Edits to an antibody against the S1 motif domain of ribosomal protein bS1

The antibody covers a face of the target made of several strands and the loops between them. The strands offer mostly hydrophobic side chains, while the loops carry lysine, arginine and aspartate. The target is an S1 motif domain of small ribosomal subunit protein bS1 from Rhodopseudomonas palustris, and the binder is an antibody Fv. All structures, and all verdicts on whether an edit improves, harms or maintains binding, come from computation rather than measurement.

Target sequence: NEKVFGVIFNQVKGGFTVDLDGAVAFLPRSQVDIRPIRDVAPLMNNSQPFQILKMDRRRGNIVVSRR

Starting design: VH: EVQLVESGGGLVRPGRSLRLSCTVSGFTNRFSFISWVRQAPGKGLEWISFIRKFRSDVTKEYAASVKGRFTISRDDSKNIAYLQMNSLKTEDTAVYYCTRPLVTFRDGILVISFDVWGQGTTVTVSS VL: DIQMTQSPSSLSASVGDRVTITCRTSQDISDGVAWYQQKPGKAPKLLIFDADQLGTGVPSRFSGSGSGTVFTLTISSLQPEDFAAYYCQQSLDYPLTFGQGTRLEIK

Predicted starting complex, target first:
């Protein structure tokens, strides 16, 4: 549950992938902004702060939020 | 581009130990996930282990066939991953591939495939 | 563990043929299937991930389909370099598992 910097680099089913200095995290579409966002292109490929919502040690899942 | 090179294979007797190395080069700042997959002679592919490191969190997983005998580790300063293989058995005879997982997500579920493979290093366990 | 069963285990075909290889899973894995090509003495090469997404540099004659428990790899017009072994892999849960392989041979 801490803040990290990352770069959104790909769109996947249900959201986006975020590069956290070599680790790949999932950004759910609902967690991009408090409002729905139609065009995500301006958000892509820029370093931005994210909050870690979940880190599943067993599966290796990292889920982040930009809200 | 990322490149993986395995080394450390050889002929060993059952019960002995061997350490494999996987040297990672290219865009090594994406070196958070490394896996080992092996292939016995004339057989298919078997995933055996992975290591993921993110900040201070390190996750390791093992196939049942090697759990308790094999240990995966990494040295980030050298961009090397290791597979320590103890108590080797004849059924451990295989080509060992170091791989980099391609990670994506399906509705928040981690999906793992392997897009970068080394050339493999051969381990033969024989009397 | 999620078991992966490929069919056929071997297949003979001619250049230009359309070839389909099937992978069945012991439980629903949604789209979590990858396909690999392996030539003798070489490391496997990723062809398809996420059931239907083409890997980098993979020719468009390769395609994947399926969801749930049944997945297929199709080669639309077989080329000489396509004679190899093919493996499916479930990407969803540990231990990650592979099908037993399909050998594609020249007729």
């Amino acid at each position: 549950n801490e803040k990290v910097f990352g770069v959104i680099f790909n769109q996947v089913k249900g959201g986006f992938t975020v590069d956290l200095d070599g680790a790949v995290a999932f950004l759910p579409r609902s967690q991009v902004d408090i409002r729905p966002i139609r065009d995500v292109a301006p958000l892509m490929n820029n370093s931005q702060p994210f909050q870690i919502l979940k880190m599943d040690r067993r599966r290796g899942n990292i889920v982040v939020s930009r809200r | 581009e990322v490149q993986l090179v395995e080394s450390g294979g050889g002929l060993v007797r059952p019960g002995r130990s061997l350490r494999l190395s996987c040297t990672v080069s290219g865009f090594t700042n994406r070196f958070s996930f490394i896996s080992w997959v092996r292939q016995a002679p004339g057989k298919g592919l078997e995933w055996i282990s992975f290591i993921r490191k993110f900040r201070s969190d390190v996750t390791k997983e093992y196939a049942a066939s090697v759990k308790g005998r094999f240990t995966i580790s990494r040295d980030d300063s050298k961009n090397i991953a290791y597979l320590q293989m103890n108590s080797l058995k004849t059924e451990d005879t295989a080509v060992y591939y170091c791989t980099r997982p391609l990670v994506t997500f399906r509705d928040g579920i981690l999906v793992i495939s392997f897009d970068v493979w080394g050339q493999g290093t051969t381990v033969t366990v024989s009397s | 563990d999620i078991q992966m069963t490929q069919s056929p285990s071997s297949l003979s075909a001619s250049v230009g043929d359309r070839v389909t290889i099937t992978c069945r899973t012991s439980q629903d894995i949604s789209d979590g299937v990858a396909w690999y090509q392996q030539k003798p003495g070489k490391a496997p090469k990723l062809l398809i991930f996420d059931a239907d997404q083409l890997g980098t540099g993979v020719p468009s004659r390769f395609s994947g389909s399926g969801s749930g428990t049944v997945f297929t790899l199709t080669i639309s017009s077989l080329q000489p370099e396509d004679f190899a072994a093919y493996y499916c892999q479930q990407s969803l849960d540990y231990p990650l598992t592979f099908g037993q392989g399909t050998r594609l041979e020249i007729k």

Residues prefixed H: or L: belong to the antibody's heavy or light chain, and those without a prefix belong to the target. Numbering is sequential along each chain. Each candidate is compared with the working design, the best one so far.

The first candidate has isoleucine in place of H:Phe54, a CDR-H2 residue whose ring lies against Leu20, Ala23, Ile52, Met55 and Ile62. The edit is predicted to be damaging and is dropped. The complex cannot be modelled with confidence, so the new contacts are unknown. Isoleucine is also hydrophobic, but it may be too small to cover this patch.

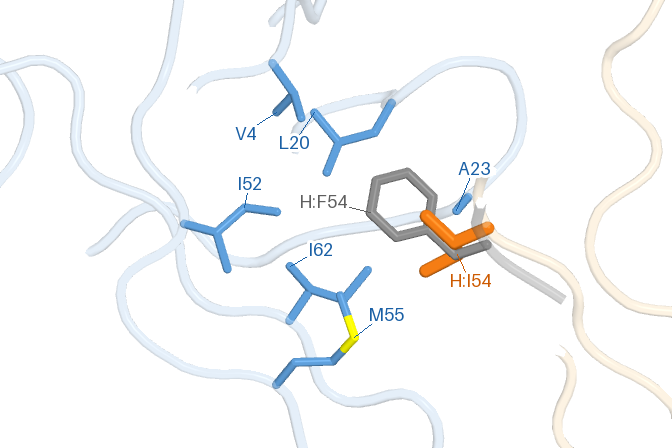
Isoleucine in place of H:Phe54 near Leu20, Ala23, Ile52, Met55 and Ile62, with the old side chain gray, the new one orange and target residues blue. These views use one predicted model apiece and draw its polar contacts as dashes; the discussion ignores those that don't recur across predictions.

Nearby, lysine in place of H:Asp57 alters a residue that forms a salt bridge with Arg57. This candidate comes out behind in the prediction, and the aspartate stays. Again no reliable pose emerges, but the charge reversal probably turns an attraction to the arginine into a repulsion.

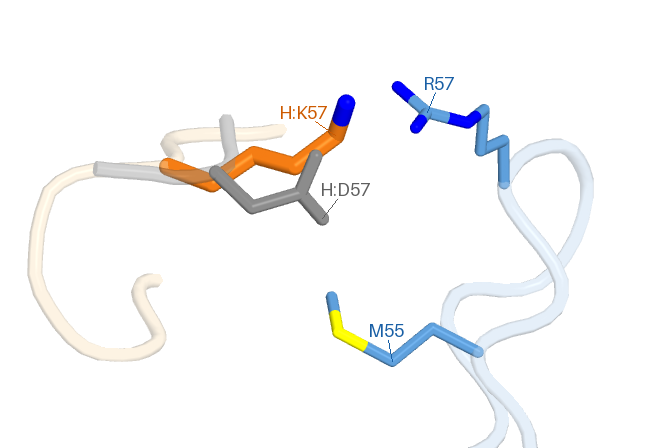
Lysine in place of H:Asp57, with Met55 and Arg57.

In CDR-H3, glutamate in place of H:Gly108 adds a side chain where the glycine only grazes Phe26 and Asn61. The edit is predicted to strengthen binding and enters the working design. The glutamate rests against Phe26 and Val63 and forms a salt bridge with Lys54, while its backbone hydrogen-bonds to Asn61. It likely suits the site because its methylene groups cover nonpolar surface and its charged tip reaches the lysine.

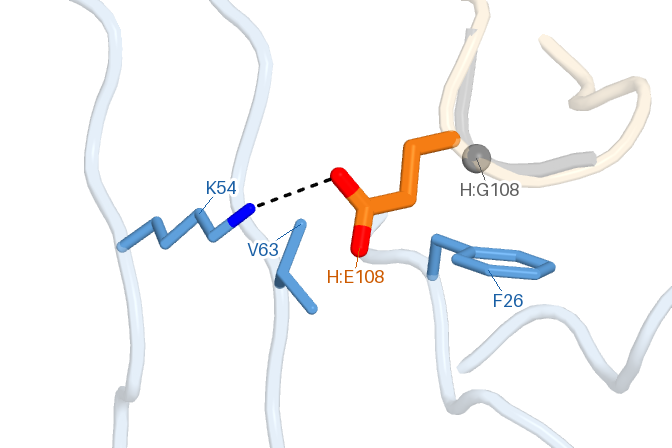
Glutamate in place of H:Gly108, with Phe26, Lys54 and Val63.

Valine in place of L:Ile29 shortens a CDR-L1 residue that has no lasting contact with the target. Predicted binding is about the same, and the edit is not kept. The valine also stays clear of the target, which would explain the lack of effect.

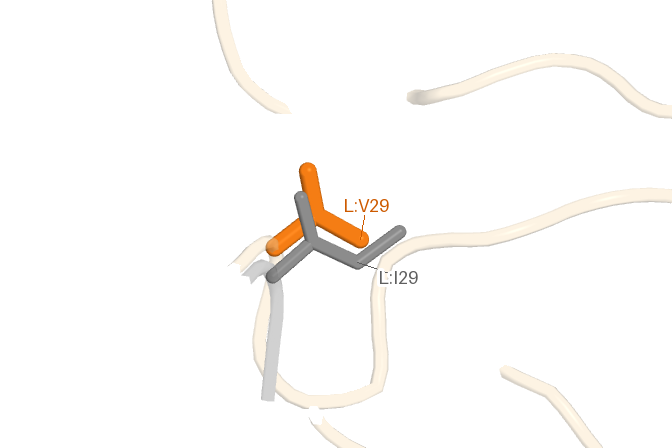
Valine in place of L:Ile29, with no target residue close enough to draw.

The next candidate carries glutamate in place of H:Asp107, a CDR-H3 residue joined to Lys13 by a hydrogen bond between their backbones. The edit is predicted to be tolerated, without a gain, so the aspartate remains. Glutamate makes the same bond, which presumably depends little on side-chain length.

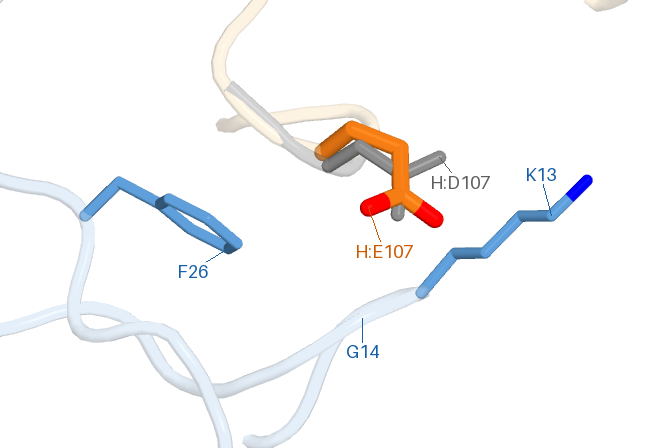
Glutamate in place of H:Asp107, with Lys13, Gly14 and Phe26.

In CDR-L3, tyrosine in place of L:Asp93 replaces a residue that pairs with Arg59 in a salt bridge. The candidate comes out level in the prediction and is set aside. The tyrosine only brushes Arg59. Elsewhere, L:Asp31 gains a salt bridge with Lys13, and H:Ser32 loses a hydrogen bond to the Gly22 backbone. These shifts may offset one another, or the original bridge may contribute little.

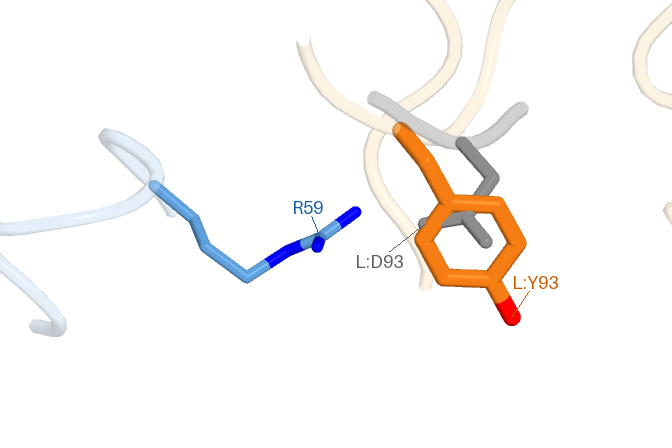
Tyrosine in place of L:Asp93, with Arg59.

Tryptophan in place of H:Phe54 changes the ring that sits on Leu20, Ala23, Ile52, Met55 and Ile62. This edit is expected to help and is carried forward. The tryptophan keeps those contacts, reaches Val4 in this model and hydrogen-bonds to the Leu20 backbone. H:Leu110 also settles against Gly60, while H:Arg52 loses a hydrogen bond to that residue's backbone. Taken with the isoleucine result, this suggests that the patch favors a broad aromatic surface, with the indole NH offering an extra polar anchor.

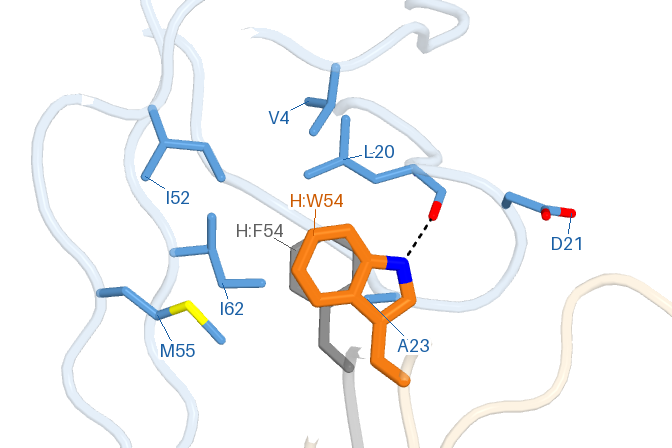
Tryptophan in place of H:Phe54, with Val4, Leu20, Ala23, Ile52, Met55 and Ile62.

Tyrosine in place of H:Phe105 adds a hydroxyl to the CDR-H3 ring that lies along Val24, Ala25 and Phe26. The candidate comes out far ahead in the prediction and becomes the working design. The tyrosine preserves that packing, extends it to Asn61 and hydrogen-bonds to the backbones of Val24 and Ile62. H:Arg52 also gains a hydrogen bond to the Arg58 backbone. The likely reason for the large gain is that the hydroxyl satisfies backbone polar groups beside the ring at no cost in hydrophobic contact.

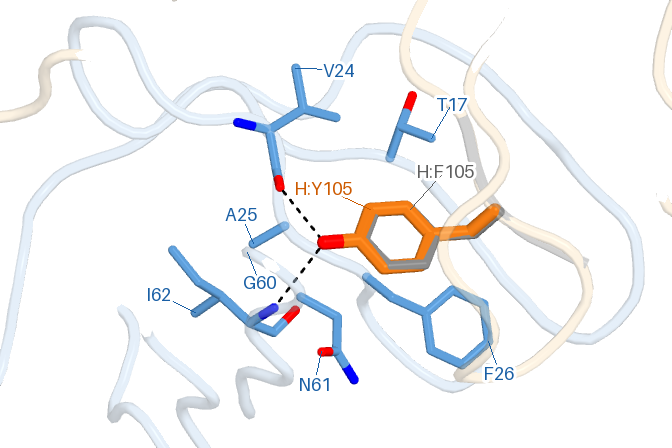
Tyrosine in place of H:Phe105, with Val24, Ala25, Phe26, Asn61 and Ile62.

Another candidate has arginine in place of H:Trp54, which now touches Leu20, Ala23, Met55 and Ile62 and bonds to the Leu20 backbone. The edit is predicted to weaken binding, so the tryptophan is retained. The arginine contacts Gly60 and Ile62 and hydrogen-bonds to the Gly60 backbone, but leaves Leu20, Ala23 and Met55. Size alone is apparently not enough, since a long, charged side chain covers this nonpolar patch less well than a ring.

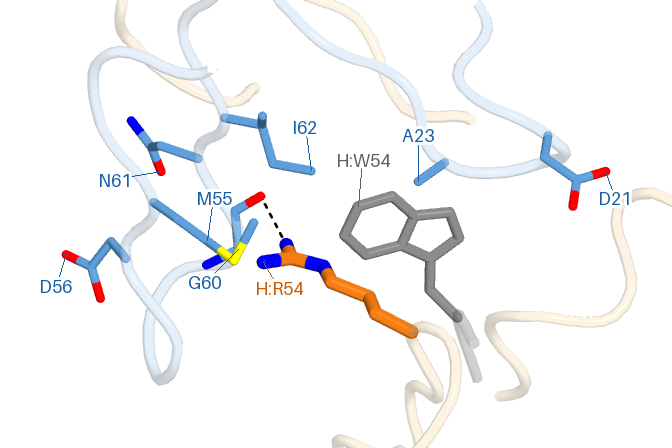
Arginine in place of H:Trp54, with Ala23, Met55, Gly60 and Ile62.

Asparagine in place of H:Asp107 removes the charge from the residue that bonds to the Lys13 backbone. No real change in binding is predicted, and the edit is left out. The bond between backbones persists, and H:Trp54 picks up contact with Val4. As with glutamate, the main chain seems to provide what matters here.

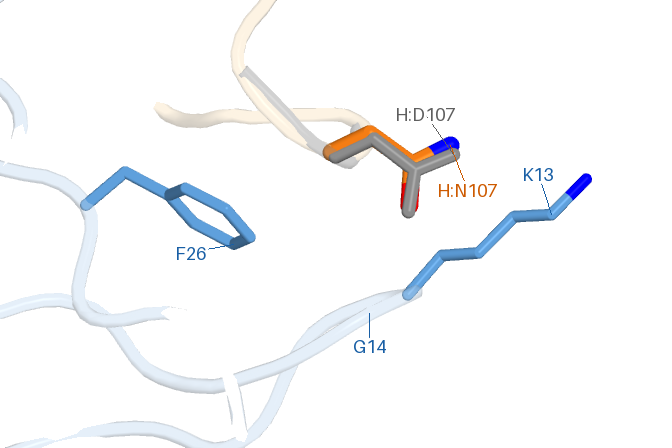
Asparagine in place of H:Asp107, with Lys13, Gly14 and Phe26.

In CDR-H1, serine in place of H:Arg30 replaces a residue that forms a salt bridge with Asp19. The edit is expected neither to help nor to hurt, and the working design stands. The serine makes only slight contact with Asp21. The lost bridge may be worth little, as is common for ion pairs exposed to water.

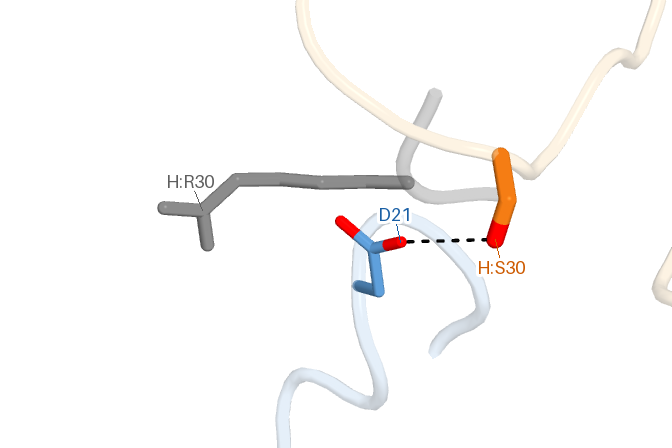
Serine in place of H:Arg30, with Asp21 and the old binder laid onto the new pose.

Leucine in place of H:Phe31 exchanges a ring that only skims Gly22 and Ala23. The prediction puts this candidate on a par with the working design, which keeps its phenylalanine. The leucine has no persistent target contact, while H:Ser32 moves against Gly22. There is probably little packing here to lose.

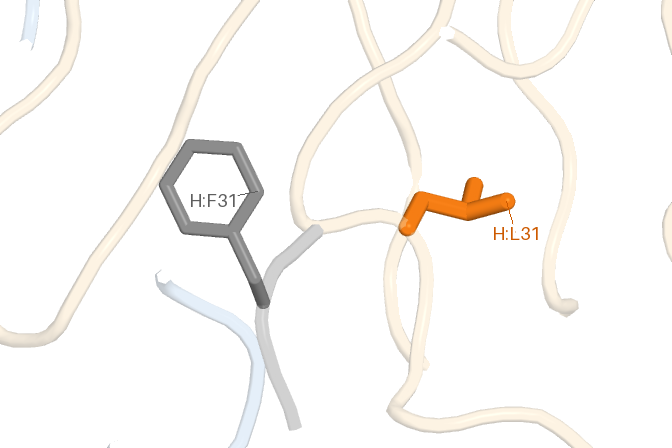
Leucine in place of H:Phe31, with the old binder laid onto the new pose and no target residue close enough to draw.

Serine in place of H:Asn29 shortens a CDR-H1 residue in light contact with Asp21 and Gly22. It is predicted to be tolerated but brings no advantage and is not adopted. The serine just reaches Gly22, so neither side chain appears to contribute much.

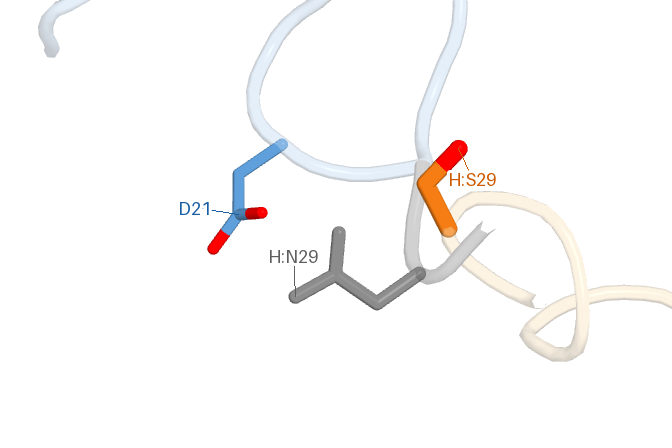
Serine in place of H:Asn29, with Asp21.

Tryptophan in place of H:Phe31 enlarges the ring at the fringe of Gly22 and Ala23. Predicted binding hardly moves, and the edit is not retained. The tryptophan finds no stable contact, although H:Asn29 gains a hydrogen bond to Asp19 and H:Ser32 meets Gly22. Unlike H:Trp54, this ring seems to have no target surface to cover.

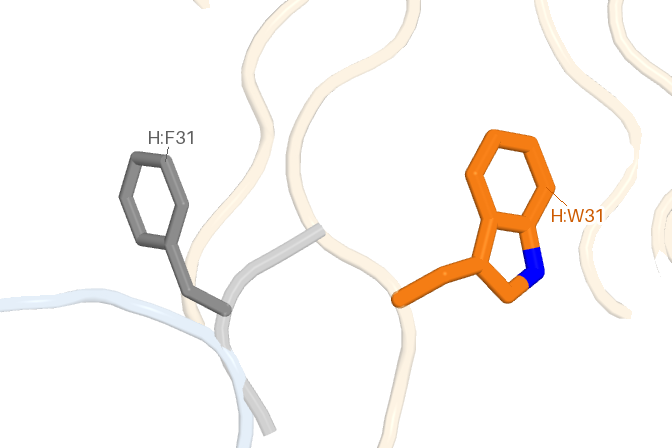
Tryptophan in place of H:Phe31, with the old binder laid onto the new pose and no target residue close enough to draw.

Lysine in place of H:Arg30 keeps a positive charge on the residue paired with Asp19. This candidate comes out about even in the prediction, and the arginine stays. The lysine lies against Asp21 and forms a salt bridge there instead. Because serine fares similarly with no bridge at all, neither pairing looks important.

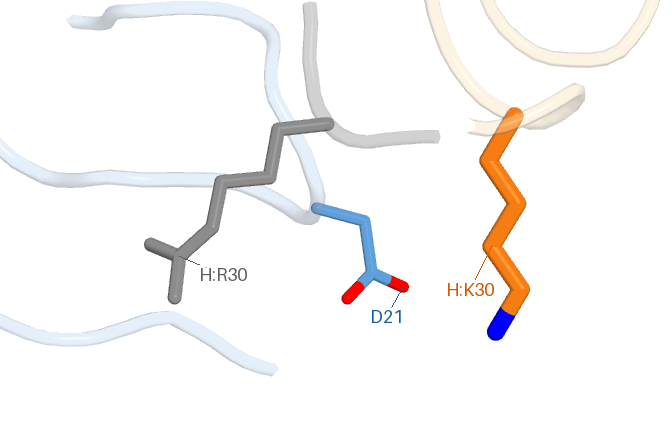
Lysine in place of H:Arg30, with Asp21 and the old binder laid onto the new pose.

Threonine in place of H:Asn29 puts a branched side chain where the asparagine brushes Asp21 and Gly22. The edit is predicted to be neutral and is not taken up. The threonine makes only a glancing contact with Gly22. Elsewhere, Arg59 gains contact with H:Leu110 and loses its salt bridge with L:Asp93, a further sign that this bridge may be dispensable.

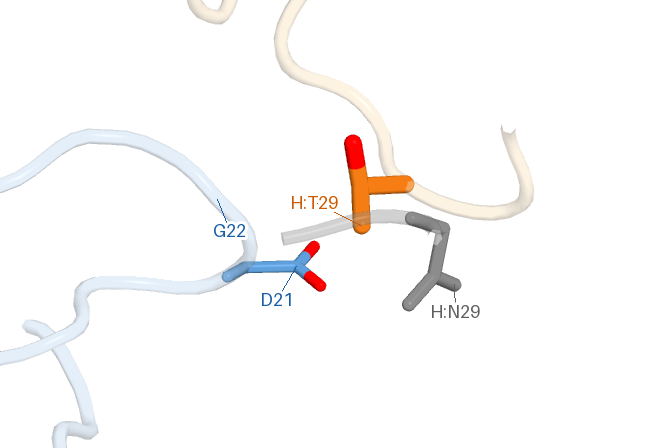
Threonine in place of H:Asn29, with Asp21 and Gly22.

Glutamate in place of H:Arg52 reverses the charge of a CDR-H2 residue that hydrogen-bonds to the backbones of Arg57 and Arg58. The edit is expected to hurt and is discarded. The glutamate loses those bonds and scarcely reaches Gly60. An acid might seem a natural partner for this arginine-rich loop, but H:Arg52 probably donates its bonds to backbone carbonyls, which a carboxylate cannot do.

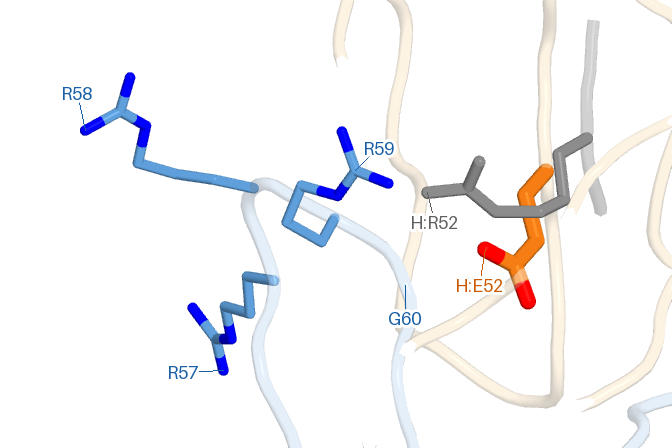
Glutamate in place of H:Arg52, with Arg57, Arg58, Arg59 and Gly60.

The best design overall has glutamate in place of H:Gly108, tryptophan in place of H:Phe54 and tyrosine in place of H:Phe105. It comes out far ahead of the starting design in the prediction, and its interface is modelled with confidence.

Final design: VH: EVQLVESGGGLVRPGRSLRLSCTVSGFTNRFSFISWVRQAPGKGLEWISFIRKWRSDVTKEYAASVKGRFTISRDDSKNIAYLQMNSLKTEDTAVYYCTRPLVTYRDEILVISFDVWGQGTTVTVSS VL: DIQMTQSPSSLSASVGDRVTITCRTSQDISDGVAWYQQKPGKAPKLLIFDADQLGTGVPSRFSGSGSGTVFTLTISSLQPEDFAAYYCQQSLDYPLTFGQGTRLEIK

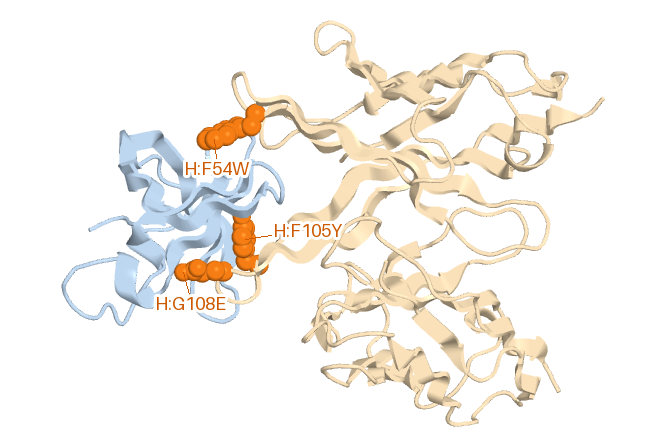
The whole final complex, with the target pale blue, the binder pale orange and the side chains that differ from the start as orange spheres.

Against this target, the predictions favor aromatic side chains that pack on the strands and also hydrogen-bond to their backbone. These are tryptophan at H:54, over Leu20, Ala23, Met55 and Ile62, and tyrosine at H:105, along Val24, Ala25 and Phe26. Around them, the predictions favor glutamate at H:108 to reach Lys54, aspartate at H:57 facing Arg57, and arginine at H:52 to bond to the backbone of Arg57 and Arg58. H:107 contributes a backbone bond to Lys13 with any of the side chains tried, and the edits at H:29, H:30, H:31, L:29 and L:93 make little predicted difference. The changes to avoid, on these predictions, are a smaller aliphatic or a charged side chain at H:54 and charge reversal at H:52 or H:57.